Client: The target is a bacterial HypC/HybG/HupF family hydrogenase formation chaperone: MCMAIPSQIRSIDGVNATVECFGVSRVVNLMLLPEPAAVGDYVIVQAGGFAMEKLEPADALEALDYFARVLVEP

The starting nanobody is: QVQLQESGGGLVQPGGSLRLSCAASGDFHSIKILGWYRQSPGKQRELVATILSGGGTIHVYSVKGRFTISRENAKNAWYLQMNSLKPEDTGVYYCHAYLSRSAQSWGQGTQVTVSS

Backbone model:
């Protein structure tokens, strides 16, 4: 589960968004975000499929590189 | 090379608090990212929290609002403040330093036991 790993918003449809994490897409609910979301934003998704917070792009990319090395190491 | 040493673990009652410390030596100026992980008996090591090079933090859902990762730059130390502890938080806690794709280090671990 990618619960702590940033996911990028690829599309938004109402309160739902399609996000992508390491090439895997899923639909998440945006209602719990404290600020507006846009396509291209990075979010942290909790169990149950709710986006909980946005990350700045630089932080998100750094975190993704880190998690790829630590969690998906050969 | 970086060496890490955790401290601050112990036995605590449910609802209590602990502050874990991760002290770095060696090439600690090169540490970009630090993470806290834990391993409960019979389970795989799991992420708890990460602090990024710019100071941004990520906490897993099960600890969000209860645990806070932080860094004290002047002391080359990282912390995990653990409040409202639960029995399921019991485990060995490790800090992990990430310097680059080819340079990372784990601490030895510190035991946290939450039991009445």
């Amino acid at each position: 589960m990618c619960m702590a790993i940033p996911s990028q918003i690829r599309s938004i449809d109402g309160v739902n968004a399609t996000v992508e994490c390491f090439g895997v897409s899923r639909v998440v609910n945006l209602m719990l975000l404290p600020e507006p979301a846009a396509v291209g934003d990075y979010v942290i998704v909790q169990a149950g499929g709710f986006a909980m917070e946005k990350l700045e792009p630089a932080d998100a990319l750094e975190a993704l590189d880190y998690f790829a090395r630590v969690l998906v190491e050969p | 090379q970086v060496q890490l040493q955790e401290s601050g673990g112990g036995l605590v009652q449910p609802g209590g608090s602990l502050r874990l410390s991760c002290a770095a030596s060696g090439d600690f100026h090169s540490i970009k990212i630090l993470g806290w992980y834990r391993q409960s008996p019979g389970k795989q090591r799991e992420l708890v929290a990460t602090i990024l090079s710019g100071g941004g933090t990520i906490h897993v859902y099960s600890v969000k609002g209860r645990f806070t990762i932080s860094r004290e730059n002047a002391k080359n130390a990282w912390y995990l403040q653990m409040n409202s502890l639960k029995p399921e938080d019991t485990g060995v806690y490790y800090c992990h330093a990430y310097l680059s794709r080819s340079a990372q280090s784990w601490g030895q671990g510190t035991q946290v036991t939450v039991s009445s």

Consultant: Every structure and binding effect here is computed; none of these binders has been made or tested.

Client: Numbering sequentially along each chain, what about the binder swaps I33L and S102G? I33 in CDR1 rests against target E62 and Y66, while S102 in CDR3 has no steady contact.

Consultant: This design is a far poorer predicted binder than the start, which remains the incumbent. It has no reliable pose, so contacts cannot explain the loss.

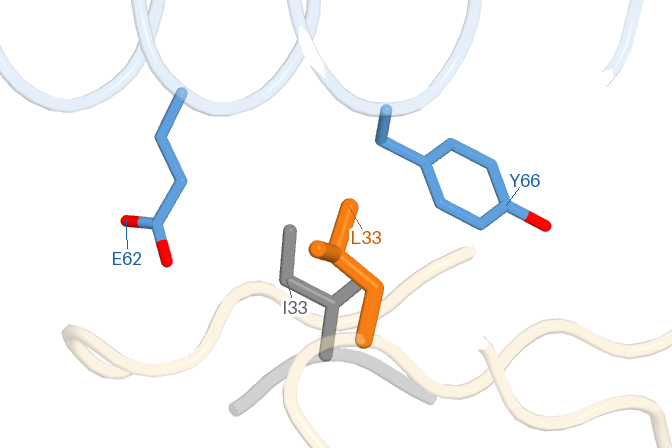
I33L beside target E62 and Y66, with the old side chain gray, the new one orange and target residues blue. Each close-up shows one of several predicted models, with close polar atoms joined by dashes; only those that persist from model to model count as bonds in the text.

Client: And G54S, in CDR2? The glycine only grazes target E62.

Consultant: That is expected to help, and it becomes the incumbent. The serine hydrogen-bonds to target D59, probably giving the loop an extra anchor with little added bulk.

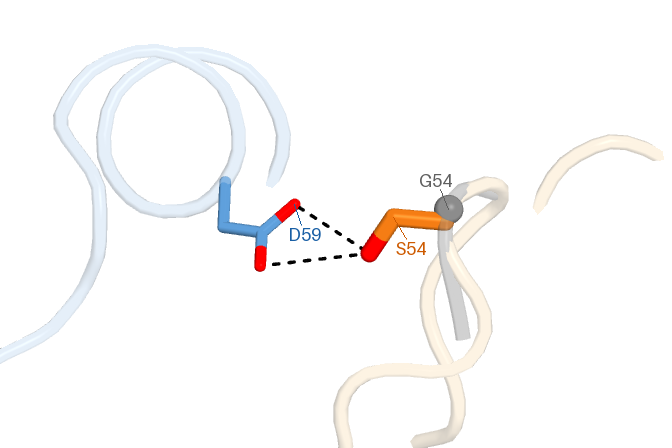
G54S with target D59.

Client: Next come I33V, I58L and Q104H. I33 touches target E62 and Y66, I58 in CDR2 touches A4 and L55, and Q104 in CDR3 brushes R69 and V70.

Consultant: Predicted binding is about level, so the incumbent stays. V33 keeps the same partners, L58 lies against target I44, L55 and F67, and H104 hydrogen-bonds to R69. The two conservative hydrophobic swaps seem tolerated, though opposing effects could cancel.

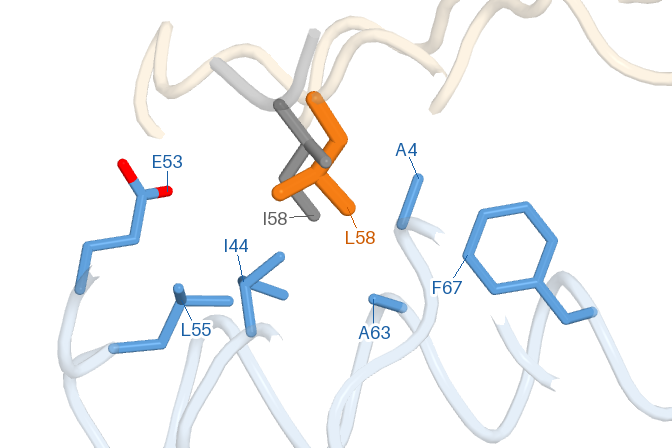
I58L among target A4, I44, L55 and F67.

Client: What of I33Y, T50Y and Y98Q? All three old residues touch target Y66. I33 also meets E62, and Y98 in CDR3 lies against R69 and hydrogen-bonds to D65.

Consultant: Together they are expected to hurt. Y33 hydrogen-bonds to target D65 and Y50, in CDR2, to the A4 backbone, but Q98 lacks the D65 bond. Losing the ring at 98, or crowding Y66 with two new ones, may outweigh those gains.

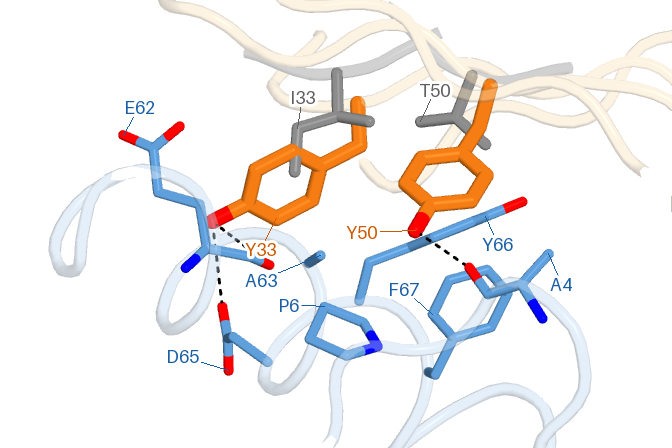
T50Y and I33Y around target A4, D65, Y66 and F67.

Client: How about S53F with Y98W? S53 in CDR2 hydrogen-bonds to target E62 through both backbone and side chain, and Y98 meets D65, Y66 and R69.

Consultant: The pair gives a much poorer predicted binder, with no trustworthy pose. Both swaps trade a bonding hydroxyl for bulk, which is a plausible cause.

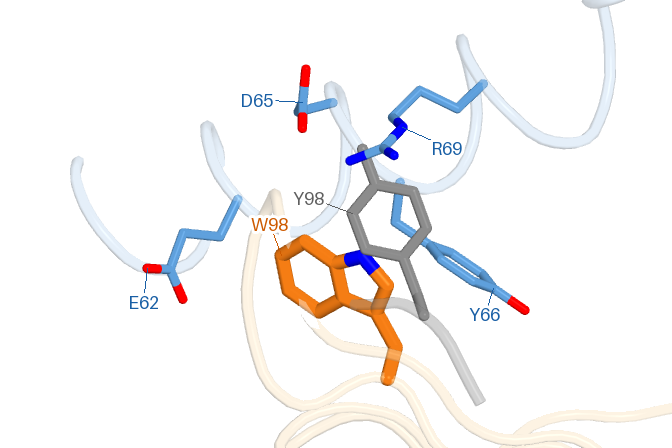
Y98W near target E62, D65, Y66 and R69.

Client: And G56K? This CDR2 glycine hardly reaches target D59.

Consultant: It yields a better predicted binder and is carried forward. The lysine forms a salt bridge with target E53 and lies along L55 and D59. Its long carbon chain and positive tip likely suit a leucine flanked by acids.

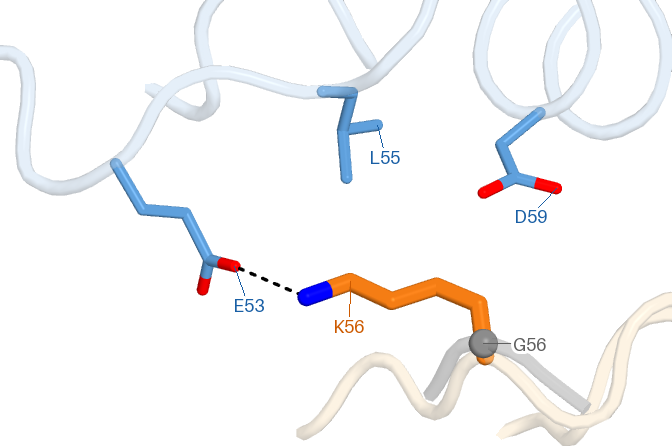
G56K with target E53, L55 and D59.

Client: What does S54R do? The serine hydrogen-bonds to target D59.

Consultant: It is expected to make little difference, so serine stays. Arginine forms a salt bridge with target D59 and touches A58, while binder Y98 loses its bond to D65. Either residue appears able to satisfy D59.

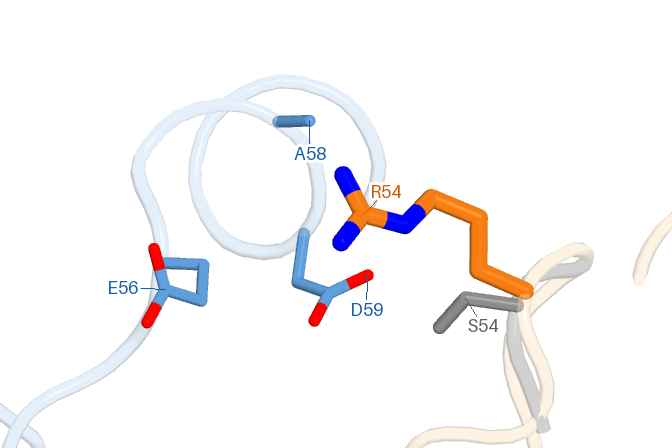
R54, from S54R, near target E56, A58 and D59.

Client: Then G35D, in CDR1, where the glycine just skims target Y66?

Consultant: The result is a poorer predicted binder. D35 hydrogen-bonds to target Y66, but binder Y37, T50 and Y98 each lose a contact. Burying a charge beside that ring probably costs more than the bond returns.

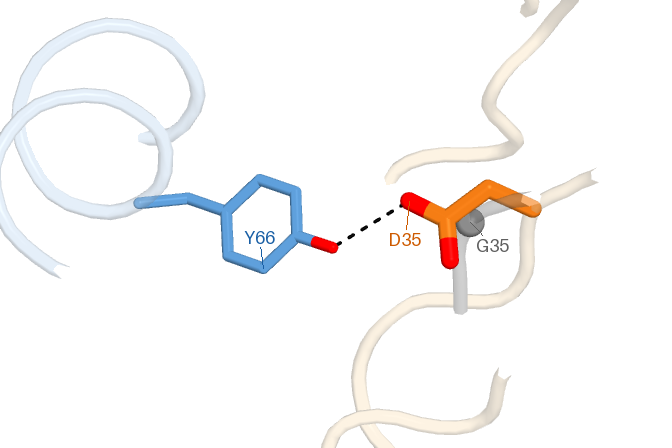
G35D beside target Y66.

Client: Consider I33L, Y98R and R101Y. I33 touches target E62 and Y66, and Y98 meets D65, Y66 and R69. R101 in CDR3 pairs with D65 but sits against the like-charged R69.

Consultant: These are expected to hurt badly. L33 keeps its partners and Y101 has no steady contact. R98 takes over the salt bridge to target D65, yet also lands near R69, so repulsion may contribute.

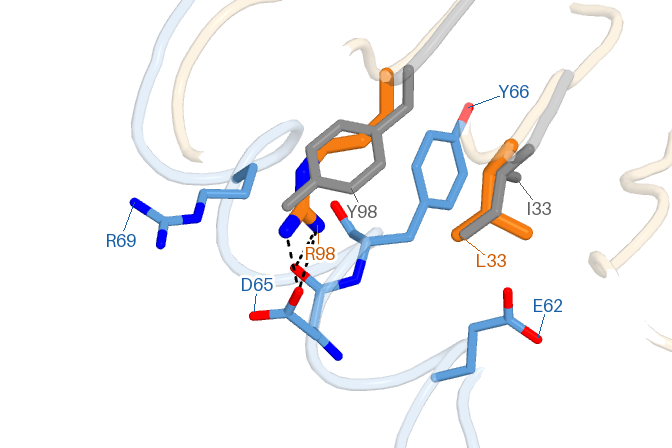
Y98R and I33L with target E62, D65, Y66 and R69.

Client: What about S54H, at the serine bonded to target D59?

Consultant: Histidine makes a poorer predicted binder. It loses the bond and only grazes target E62. Serine and arginine both engage D59, so that link seems to be what this position contributes.

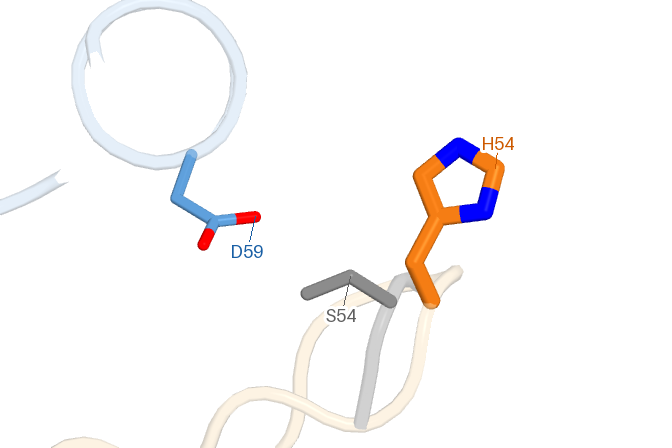
S54H near target D59.

Client: And S53Y with Y98K? S53 is doubly bonded to target E62, and Y98 meets D65, Y66 and R69.

Consultant: This design is a far poorer predicted binder. Y53 keeps only the backbone bond to target E62, while K98 pairs with D65 but approaches the positive R69. The missing bond and the repulsion could both matter.

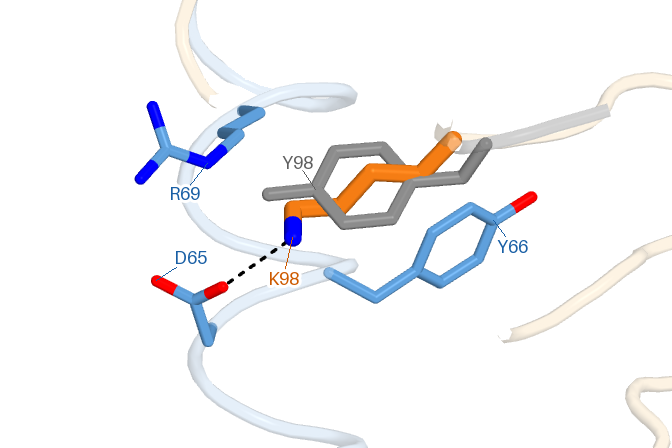
Y98K with target D65, Y66 and R69.

Client: How do I33V, L99T and S102R fare? I33 rests on target E62 and Y66, and the two CDR3 residues have no steady contact.

Consultant: They are expected to help, and all three enter the incumbent. V33 keeps its partners and T99 has no steady one. R102 forms a salt bridge with target D65 and a backbone hydrogen bond to R69, while binder R101 leaves R69. Better charge placement may be responsible, but no swap is isolated.

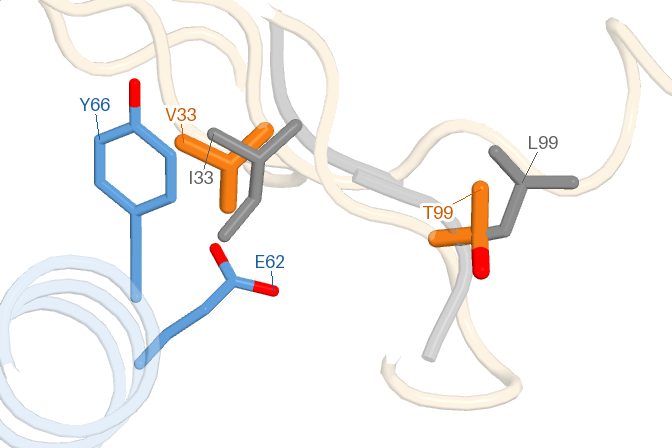
I33V and L99T, with target E62 and Y66.

Client: What about T57F and Y98F? T57 in CDR2 has no steady contact, while Y98 lies against target D65, Y66 and R69 and hydrogen-bonds to D65.

Consultant: The combination is expected to hurt. F57 finds no partner, and F98 keeps the packing without the bond. That suggests the hydroxyl matters, although binder I58 and V60 also lose contacts.

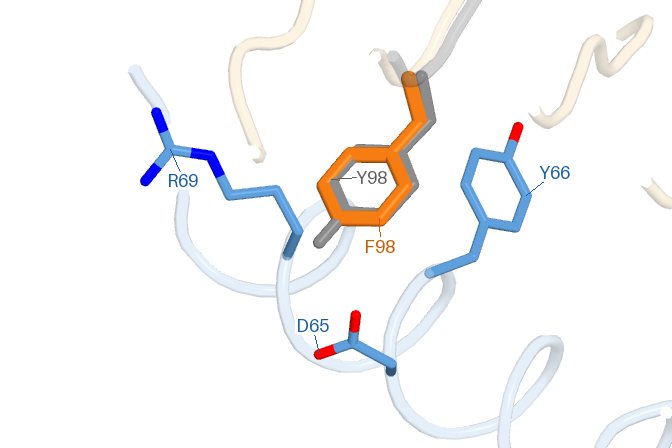
Y98F with target D65, Y66 and R69.

Client: Take L52G, S53D and Y98Q. L52 in CDR2 touches target D59 and A63, S53 bonds to E62, and Y98 meets D65, Y66 and R69.

Consultant: They produce a much poorer predicted binder that settles into no dependable pose. Stripping away hydrophobic packing and placing an acid next to target E62 are both plausible causes.

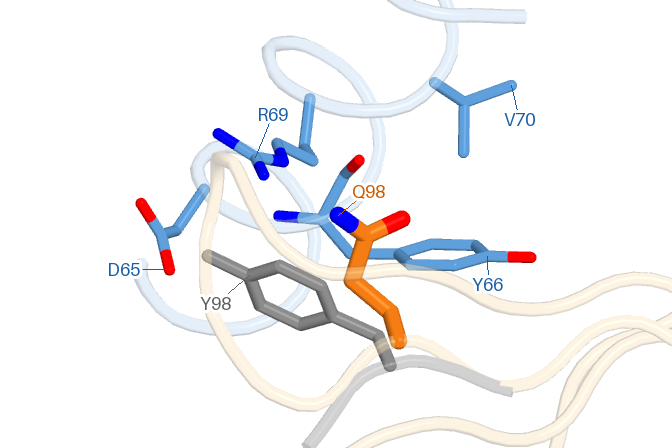
Y98Q laid onto the earlier design's pose, near target D65, Y66, R69 and V70.

Client: And K32T in CDR1? The lysine scarcely touches target E62.

Consultant: It is expected neither to help nor to hurt, and the lysine stays. Threonine makes equally little contact, so the position is probably peripheral.

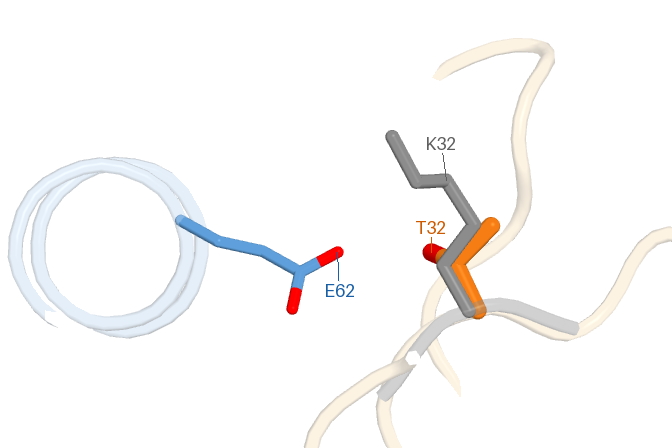
K32T near target E62.

Client: What of L34F with I58F? L34 in CDR1 brushes target Y66, and I58 sits against A4 and I44.

Consultant: That makes a poorer predicted binder. F34 has no steady contact, and F58 touches target I44, L55 and A63. Binder K56 loses its packing and H59 its backbone bond to target Q46, so the added bulk may displace CDR2.

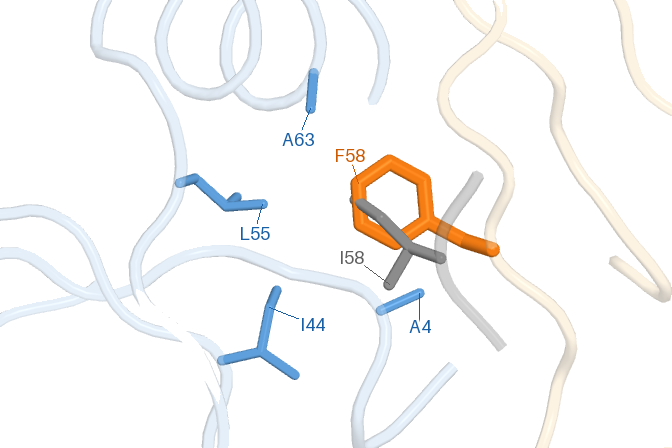
I58F among target A4, I44, L55 and A63.

Client: How about G35A and R102K? G35 skims target Y66, while R102 pairs with D65 and makes a backbone bond to R69.

Consultant: This design is a better predicted binder and becomes the incumbent. A35 nestles against target Y66, plausibly filling a small gap without aspartate's charge. K102 loses both of arginine's bonds and lies against the like-charged R69, so its contacts offer little explanation. Neither swap can be credited alone.

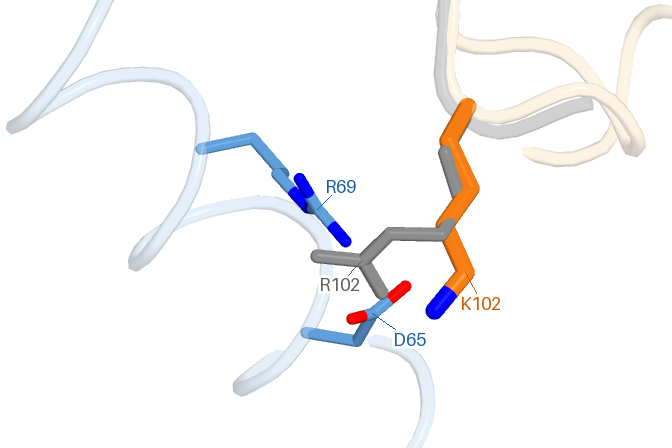
R102K with target D65 and R69.

Client: Which design comes out best overall?

Consultant: That one, a far better predicted binder than the start, with a confidently modelled interface. It carries I33V, G35A, G54S, G56K, L99T and S102K: QVQLQESGGGLVQPGGSLRLSCAASGDFHSIKVLAWYRQSPGKQRELVATILSSGKTIHVYSVKGRFTISRENAKNAWYLQMNSLKPEDTGVYYCHAYTSRKAQSWGQGTQVTVSS

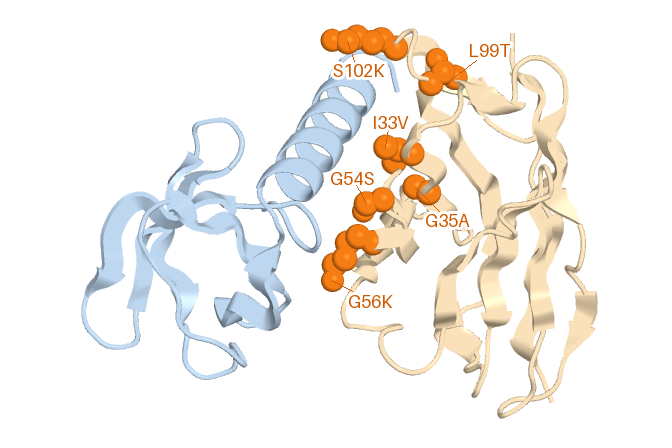
The final complex, target pale blue and binder pale orange, with side chains that differ from the start as orange spheres.

Client: So what does this target want from a binder?

Consultant: The predictions favor a close fit along its helical stretch from D59 to R69. Target Y66 is central, surrounded by binder V33 and A35, hydrogen bonds from Y37 and H96, and the ring of Y98, which also bonds to target D65 and R69.

On the acidic side, they favor serine at binder 53 for target E62, serine or arginine at 54 for D59, and lysine at 56 for E53. Aliphatic residues at binder 47, 52 and 58 cover target F67, A63 and the A4, I44 and L55 patch, while binder H59 and Y61 hold target Q46 through their backbones.

They disfavor aspartate at binder 35 and histidine at 54. Less certainly, because these swaps come only in groups, they argue against leucine or tyrosine at 33, an aromatic ring at 58, and replacing S53 or Y98.